A lysine on the target, caught between an aspartate and a glutamate of the starting antibody, was the most distinctive residue of this site. The target was a head-tail connector protein from Enterobacteriaceae, and the binder an antibody Fv, numbered sequentially along its heavy and light chains. All structures and outcomes here came from a predictive model, and real binding may differ.

Target sequence: MITVSLDEVKNHLRIDHDIFDNDLTLKLQAAEARVLAHCQGTDFNKLNDQEILLIKAAMLNLIGFMDRVRAGEERDDKNYLPPSVHQLLMPFRTPGII

Starting design: VH: EVQLVESGGGLVQPGGSLRLSCAASGFSINDYTIHWVRQAPGKGLEWVGWIDAEKGKTDYADSVKGRFTISADTSKNTAYLQMNSLRAEDTAVYYCARFTLNDAYWGQGTLVTVSS VL: DIQMTQSPSSLSASVGDRVTITCRASQDISIGLAWYQQKPGKAPKLLIYSARALHSGVPSRFSGSGSGTDFTLTISSLQPEDFATYYCQQDSTRRLTFGQGTKVEIK

In silico complex, binder last:
């Protein structure tokens, strides 16, 4: 399975402190669960380095979206997958997920 | 329907060799890794290794590395576990399995007994 | 390799009891954990994947929780068919590892 570390999240968001670590951890775990749900039927042992990077990028971009929505600019939509995240995940979609 | 069927288990003396087969149906072993997992009598599950038949890549648990070899014949849609230099602690039911994020398919298992 | 430690090794319970089983990873595996049920003479059956997601056809009395290093499988109301051995498995790495198992026995 593919995960991102809290340090990777903080680098992506350009955060250099620990104040939001609990909130970021919650968003990280939620983003991992949502992205991996899109990748149902995937055998992660089959993935090459570029495919792993695509999935990680999708997770980081989704965390970035969740963080912006948390700042009060838009309402949270639990079922929403931003178009940029969806496009990164197109190669990994299983037949049983539409 | 995805199915995995192990065969080739039996009684073998210490230091002997045995080859197990894992016949797959409902999918191509070229598209998924095949894992071997064993369970000694009354004990827990122990991962043995995997093969990616498409790329010809394998990995093994430290307990079997150098003694066991996983191979595949994609024309027969079958994976193999070649076990050499067998020891009493290799006595187990051997399963082959296909793991994805949200699914696990296991065979019924085949018993290997290593005894004098 | 990542070591998985289950607790308890065995437990006795009655039908209707709430049962909890814990699994601890030797390092952070985020949500890379699955739970299996095994009955004597049968192959393991997947119950929970990605720490919390219920596998298709598994009754809703089964639930998983946790992330990082500490994980829990809960059976909210134990049924007669739930007497079995349960295993956690990490799939955070390509070298899979299993917990040693928890046997759930009838009281």
């Amino acid at each position: 399975m593919i995960t991102v570390s809290l340090d990777e999240v903080k680098n992506h968001l350009r955060i250099d402190h620990d104040i939001f670590d609990n909130d970021l951890t919650l968003k990280l775990q939620a983003a991992e669960a949502r992205v991996l749900a899109h990748c149902q039927g995937t055998d992660f042992n089959k993935l090459n380095d570029q495919e792993i990077l695509l999935i990680k990028a999708a997770m980081l971009n989704l965390i970035g979206f969740m963080d912006r929505v948390r700042a009060g600019e838009e309402r949270d939509d639990k079922n929403y997958l931003p178009p940029s995240v969806h496009q990164l995940l197109m190669p990994f979609r299983t037949p049983g997920i539409i | 329907e995805v199915q995995l069927v192990e065969s080739g288990g039996g009684l073998v003396q210490p230091g002997g060799s045995l080859r197990l087969s894992c016949a797959a149906s409902g999918f191509s072993i070229n598209d998924y890794t095949i894992h071997w997992v064993r369970q000694a009598p009354g004990k827990g599950l122990e991962w043995v290794g995997w093969i990616d038949a498409e790329k010809g890549k394998t990995d093994y648990a430290d307990s079997v590395k150098g003694r066991f070899t996983i191979s595949a014949d994609t024309s027969k849609n079958t994976a193999y576990l070649q076990m050499n230099s067998l020891r009493a602690e290799d006595t187990a039911v051997y399963y082959c399995a296909r793991f994805t994020l949200n699914d696990a398919y296991w065979g019924q298992g085949t018993l290997v007994t290593v005894s004098s | 390799d990542i070591q998985m430690t289950q607790s308890p090794s065995s437990l006795s319970a009655s039908v209707g009891d709430r049962v909890t089983i814990t699994c601890r990873a030797s390092q952070d595996i985020s949500i890379g954990l699955a739970w299996y049920q095994q009955k004597p003479g049968k192959a393991p059956k997947l119950l929970i994947y990605s720490a919390r997601a219920l596998h298709s056809g598994v009754p809703s009395r089964f639930s998983g929780s946790g992330s990082g290093t500490d994980f829990t499988l809960t059976i909210s109301s134990l049924q007669p068919e739930d007497f079995a051995t349960y295993y956690c498995q990490q799939d955070s790495t390509r070298r899979l590892t299993f917990g040693q198992g928890t046997k759930v026995e009838i009281k």

That lysine, target Lys46, formed salt bridges with heavy Asp52 and Glu54. Heavy CDR-H3 lay along the target's loop from Cys39 to Asp43, while the light chain met the target's N-terminus and the helix carrying Gln29, Glu32, Ala33 and Leu36. Each step was compared with the working design, the best found up to that point.

The first step, heavy L101N in CDR-H3, ranked higher. Leucine had rested against target Leu36 and Phe44, with a main-chain hydrogen bond to Thr42. Asparagine kept that bond and the Phe44 contact, met Gln40, and added hydrogen bonds to the backbone of target Leu36, Cys39, Gly41 and Thr42. Where a helix gives way to a loop, backbone groups often lack partners, and a small amide probably satisfied them as a hydrocarbon could not. The edit entered the working design.

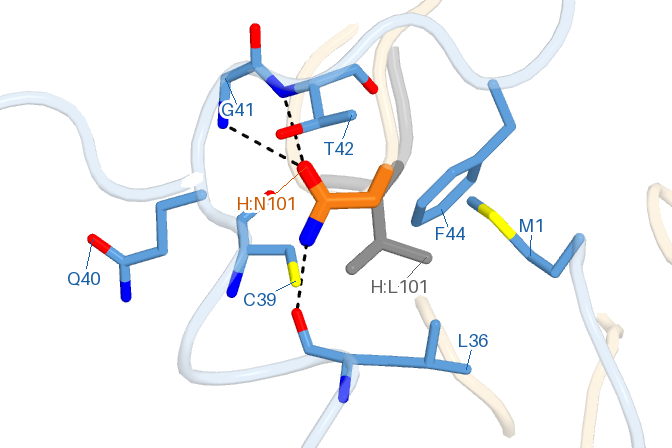
Heavy L101N beside target Leu36, Cys39 to Thr42 and Phe44, with the old side chain in gray, the new one in orange and target residues in blue. The close-ups each come from a single predicted structure, whose polar contacts are dashed; the discussion ignores those that don't recur across predictions.

Heavy Y32N, in CDR-H1, left the ranking about where it was and was not kept. The tyrosine had only grazed target Gly41, Asp43 and Lys46, and asparagine still brushed the latter two. An aromatic ring so loosely engaged apparently had little to contribute.

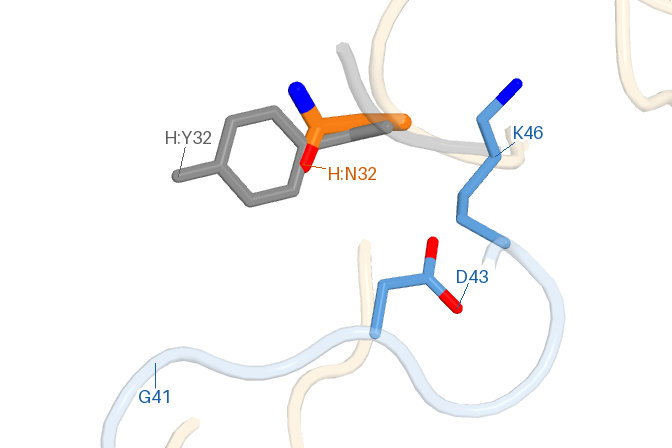
Heavy Y32N near target Gly41, Asp43 and Lys46.

With heavy N101D, the design ranked far lower. The model could not place this variant reliably, so its contacts were unknown. Aspartate has nearly the shape of asparagine, but it cannot donate side-chain hydrogen bonds, and its negative charge would be unwelcome among backbone carbonyls. That was a plausible reason to retain the amide.

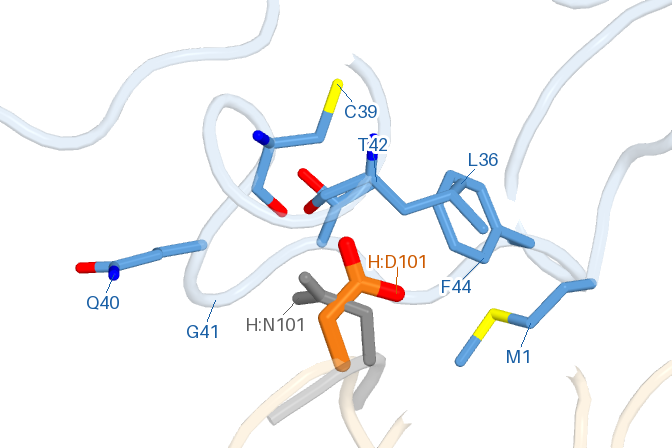
Heavy N101D, laid onto the earlier design's pose, beside target Leu36, Cys39 to Thr42 and Phe44.

Heavy H35L made no real difference to the ranking and was set aside. This CDR-H1 histidine had hydrogen-bonded to target Asn45, whereas leucine made no lasting contact. Heavy Thr33 also lost its packing against target Asp43 and Asn45. The histidine's bond therefore seemed dispensable.

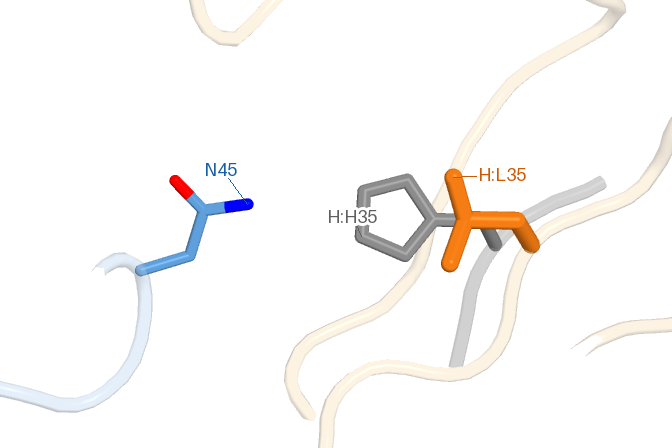
Heavy H35L near target Asn45.

The next step combined heavy D31Y with light I31Y and ranked far lower. Heavy position 31, in CDR-H1, only skimmed target Lys46 before and after. In CDR-L1, isoleucine had fitted against target Glu32 and Ala33, but tyrosine retained only Glu32, and the light framework residue Ser67 lost its hydrogen bond to target Gln29. The ring may have fitted the helix poorly, although the paired edits could not be judged separately.

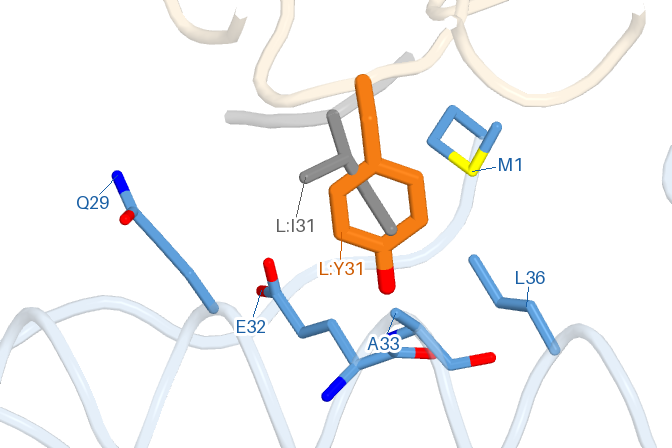
Light I31Y against target Gln29, Glu32, Ala33 and Leu36.

Heavy D31Q ranked level with the working design, which stayed as it was. Glutamine, like aspartate, made only glancing contact with target Lys46. Removing the negative charge had no evident cost, suggesting that it was not an important partner for the lysine.

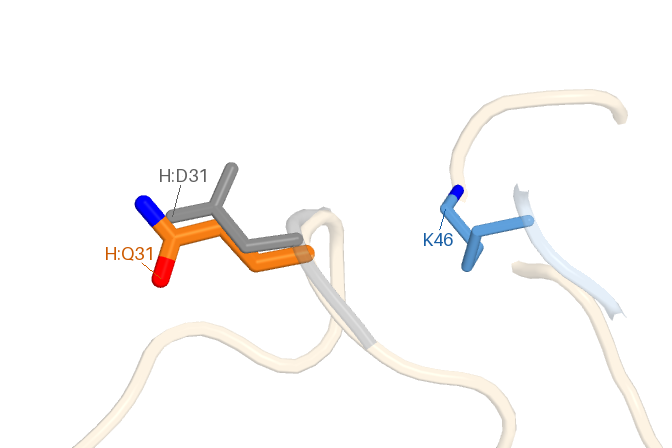
Heavy D31Q near target Lys46.

Heavy N101G ranked far lower. No trustworthy pose emerged to compare with the asparagine's bonds to the target loop. Glycine has no side chain to make such bonds, and it also loosens the backbone. Taken with the leucine and aspartate variants, this suggested that the position needed to be filled, preferably by a neutral hydrogen-bond donor.

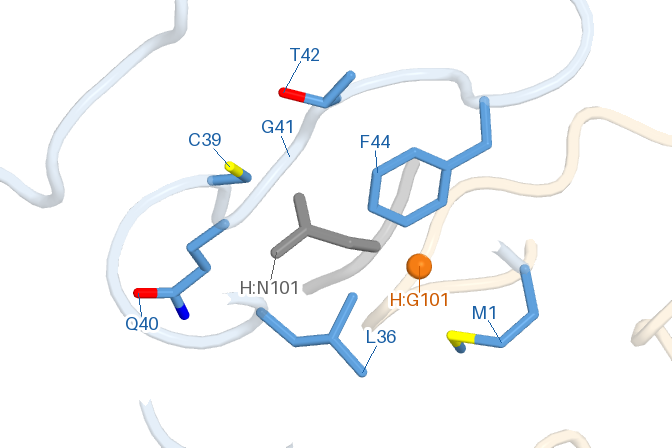
Heavy N101G beside target Leu36, Cys39 to Thr42 and Phe44.

For light S92I, in CDR-L3, the ranking was essentially unchanged. Serine had made a main-chain hydrogen bond with target Met1. Isoleucine gave that up and leaned on target Thr3, while heavy Thr33 lost packing against target Asp43 and Lys46. The gain and the losses may have cancelled, and the edit was not adopted.

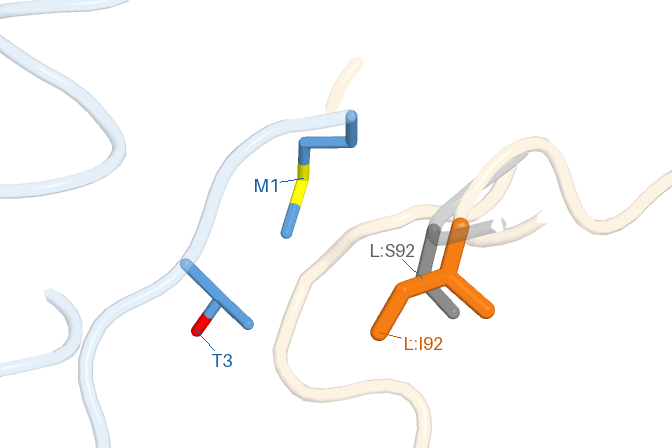
Light S92I near target Met1 and Thr3.

Heavy T33V ranked far lower. This CDR-H1 threonine had bonded to target Asp43 through both its backbone and its side chain, and nestled against Asp43, Asn45 and Lys46. Valine preserved only the backbone bond and the Lys46 contact. Because valine is nearly the same shape, with a methyl replacing the hydroxyl, the likeliest cause was the loss of that hydroxyl's bond to the aspartate.

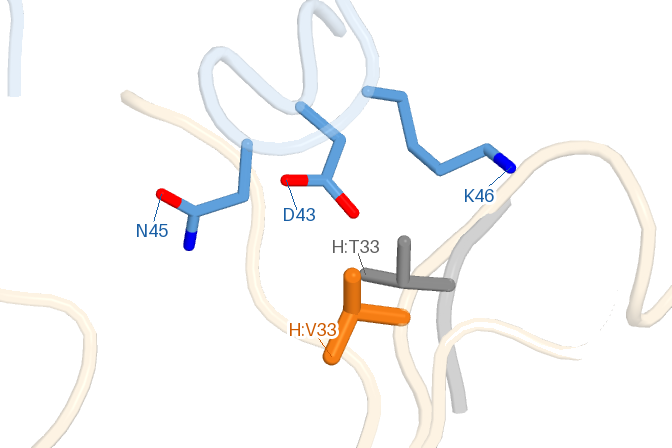
Heavy T33V beside target Asp43, Asn45 and Lys46.

The pair heavy N30W + D52Y ranked lower. In CDR-H1, Asn30 had offered a backbone hydrogen bond to target Lys46, and tryptophan held no stable contact. In CDR-H2, tyrosine still lay against the lysine but could not replace the salt bridge of Asp52. Heavy Trp50 gained contact with target Asn45, while heavy Thr33 lost packing against Asp43 and Lys46. The lysine seemed better served by polar partners, though either edit could have been responsible.

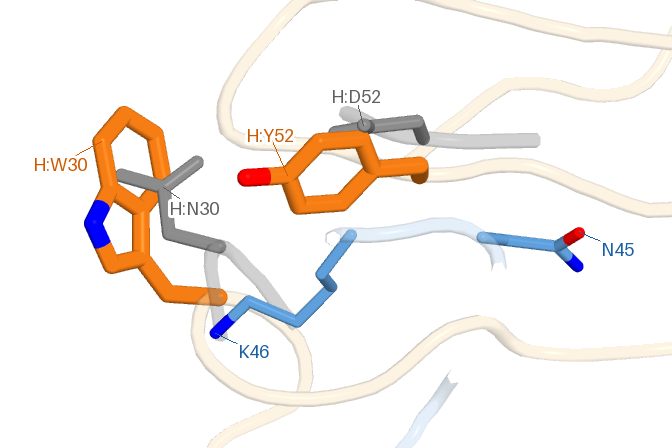
Heavy N30W + D52Y around target Asn45 and Lys46.

Light S92Y + R94P, both in CDR-L3, ranked higher. Tyrosine kept the serine's main-chain bond to target Met1 and added packing against Met1 and Thr3. Proline surrendered the arginine's hydrogen bond to the backbone of target Phe44 and only brushed Asn45, where arginine had sat closely. The ring may have covered the N-terminus usefully, and proline may have stiffened the loop, but neither was tested alone. Both were carried forward.

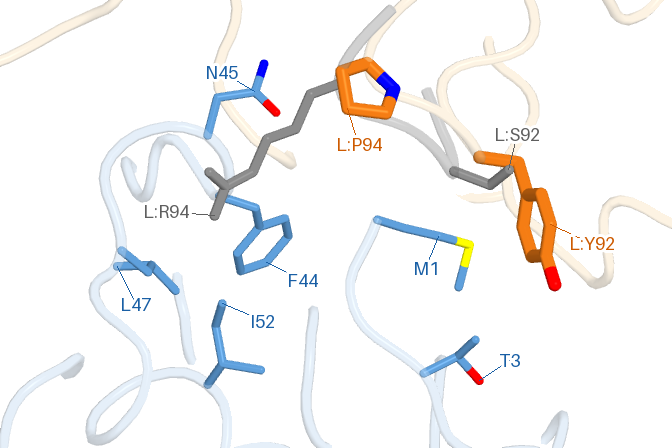
Light S92Y + R94P near target Met1, Thr3, Phe44, Asn45 and Leu47.

Light I31V ranked far lower. Isoleucine now spanned target Gln29, Glu32 and Ala33, and valine, one carbon shorter, no longer reached Gln29. New contacts appeared between heavy Asn101 and target Cys39, light Tyr49 and target Ala37, and light Ser67 and target Gln29. These changes hardly explained so large a drop, but together with the earlier tyrosine they hinted at a close size requirement on the helix.

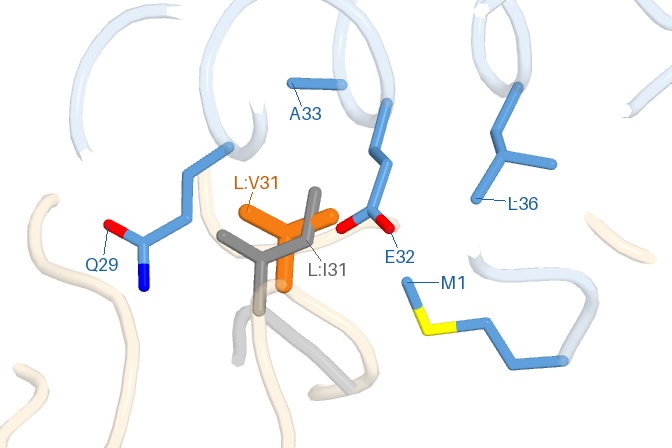
Light I31V against target Gln29, Glu32, Ala33 and Leu36.

Heavy D31T + N102M ranked lower. Threonine stayed as marginal to target Lys46 as aspartate had been. In CDR-H3, methionine kept the asparagine's contact with target Gln40 but lost its hydrogen bond to the backbone of Gly41. Since heavy position 31 had tolerated glutamine, that missing bond was the likelier cause, though it was not isolated.

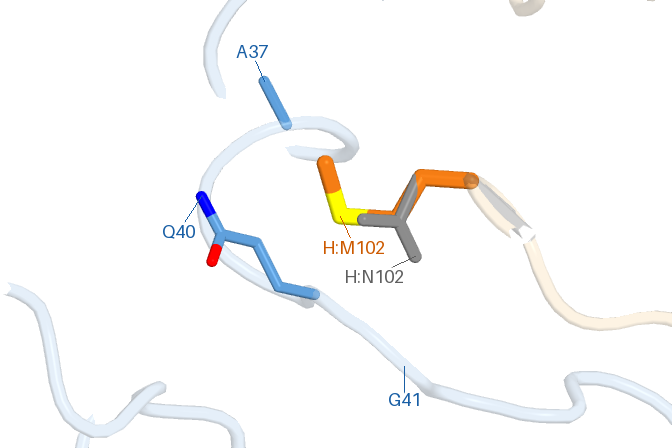
Heavy N102M near target Ala37, Gln40 and Gly41.

After light S30T + P94K, the design ranked far lower. In CDR-L1, threonine kept the serine's hydrogen bond to target Glu32 and also pressed against that residue. Lysine lay closer against target Asn45 than proline had. Elsewhere, heavy Tyr32 took over from heavy Thr33 in packing against target Asp43, and light Ile31 slipped off target Gln29. Both edited residues gained contact, so the cause was unclear; disturbed neighbours or a more flexible CDR-L3 were possibilities.

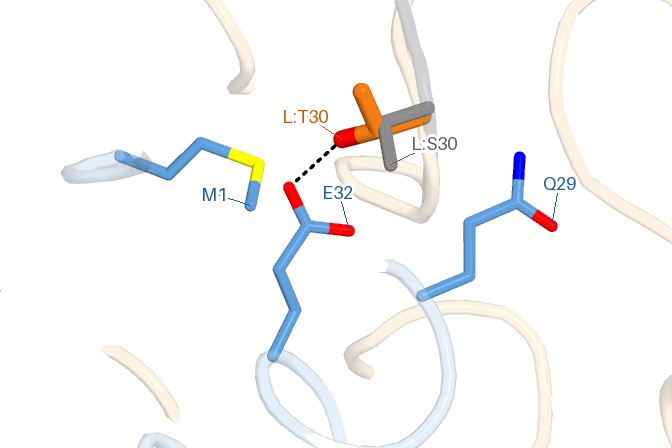
Light S30T near target Met1, Gln29 and Glu32.

Light S30R + Y92S ranked lower. Arginine replaced the serine's hydrogen bond to target Glu32 with a salt bridge, lay against Met1, Thr3, Leu28 and Glu32, and hydrogen-bonded to Thr3 and the backbone of Val4. Serine at light 92 kept the main-chain bond to target Met1 but lost the tyrosine's packing, and light Ile31 shifted from target Gln29 to Leu36. The arginine's extra contacts did not yield a better design, perhaps because the ring was missed or because confining a long, charged side chain has its own cost.

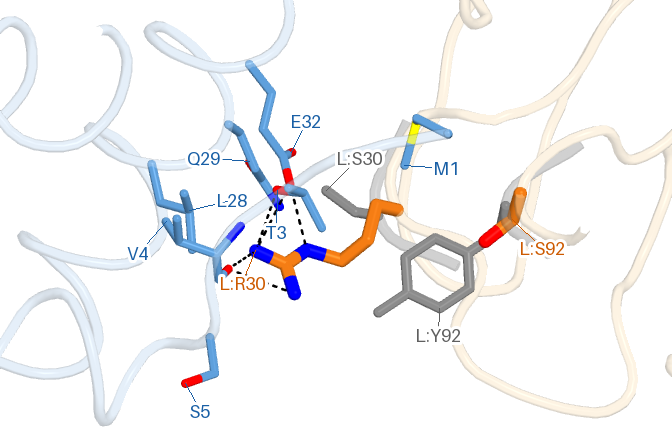
Light S30R + Y92S near target Met1, Thr3, Val4, Leu28, Gln29 and Glu32.

Heavy T100Q + light D91L ranked far lower. In CDR-H3, threonine had sat against target Gly41 and Thr42, and glutamine kept only Gly41. In CDR-L3, leucine lost the aspartate's main-chain bond to target Met1 and scarcely reached it. Heavy Asn101 also lost hydrogen bonds to the backbone of target Gly41 and Thr42, and heavy Thr33 its packing against Asp43. One or both edits probably unsettled the grip on the target loop.

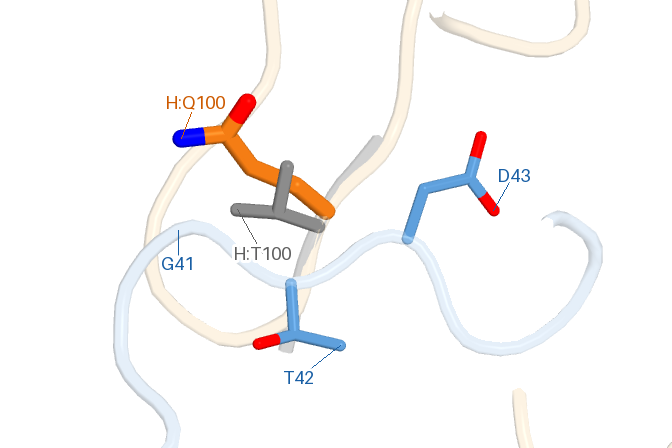
Heavy T100Q beside target Gly41, Thr42 and Asp43.

The best design overall carried heavy L101N and light S92Y + R94P. It ranked far higher than the start, with a confidently predicted interface.

Final design: VH: EVQLVESGGGLVQPGGSLRLSCAASGFSINDYTIHWVRQAPGKGLEWVGWIDAEKGKTDYADSVKGRFTISADTSKNTAYLQMNSLRAEDTAVYYCARFTNNDAYWGQGTLVTVSS VL: DIQMTQSPSSLSASVGDRVTITCRASQDISIGLAWYQQKPGKAPKLLIYSARALHSGVPSRFSGSGSGTDFTLTISSLQPEDFATYYCQQDYTPRLTFGQGTKVEIK

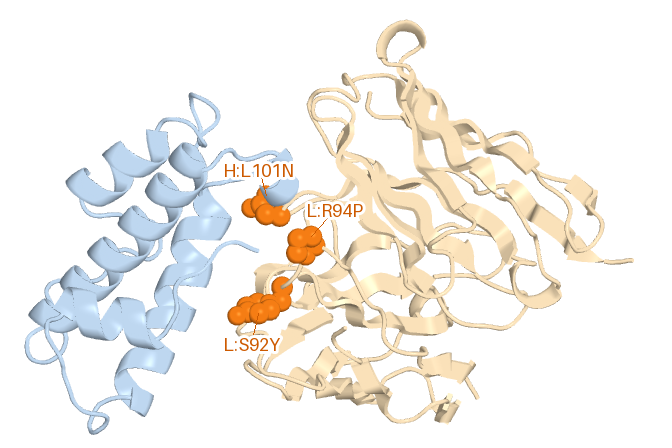
The whole final complex, with the target in pale blue, the binder in pale orange and side chains that differ from the start as orange spheres.

Above all, the predictions favored neutral hydrogen-bonding side chains along the target's loop. Asparagine at heavy 101 served the exposed backbone from target Leu36 to Thr42 better than leucine, and far better than aspartate or glycine. Heavy 33 needed its threonine hydroxyl for target Asp43. Evidence from paired edits also supported a compact threonine at heavy 100, asparagine at heavy 102, and keeping heavy Asn30 and Asp52 around target Lys46, alongside the untested heavy Glu54.

On the light chain, the predictions favored isoleucine at position 31 against the target helix, with a small serine at 30 for target Glu32. At the target's N-terminus they favored the main-chain bonds of light Asp91 and Tyr92, with the tyrosine covering Met1 and Thr3 and accompanied by Pro94. Heavy 31, 32 and 35 each tolerated a substitution without benefit. The changes to avoid were removing the loop's hydrogen-bond partners, setting a negative charge against its backbone, and resizing light Ile31. Added contacts alone were no guarantee of a higher-ranking design.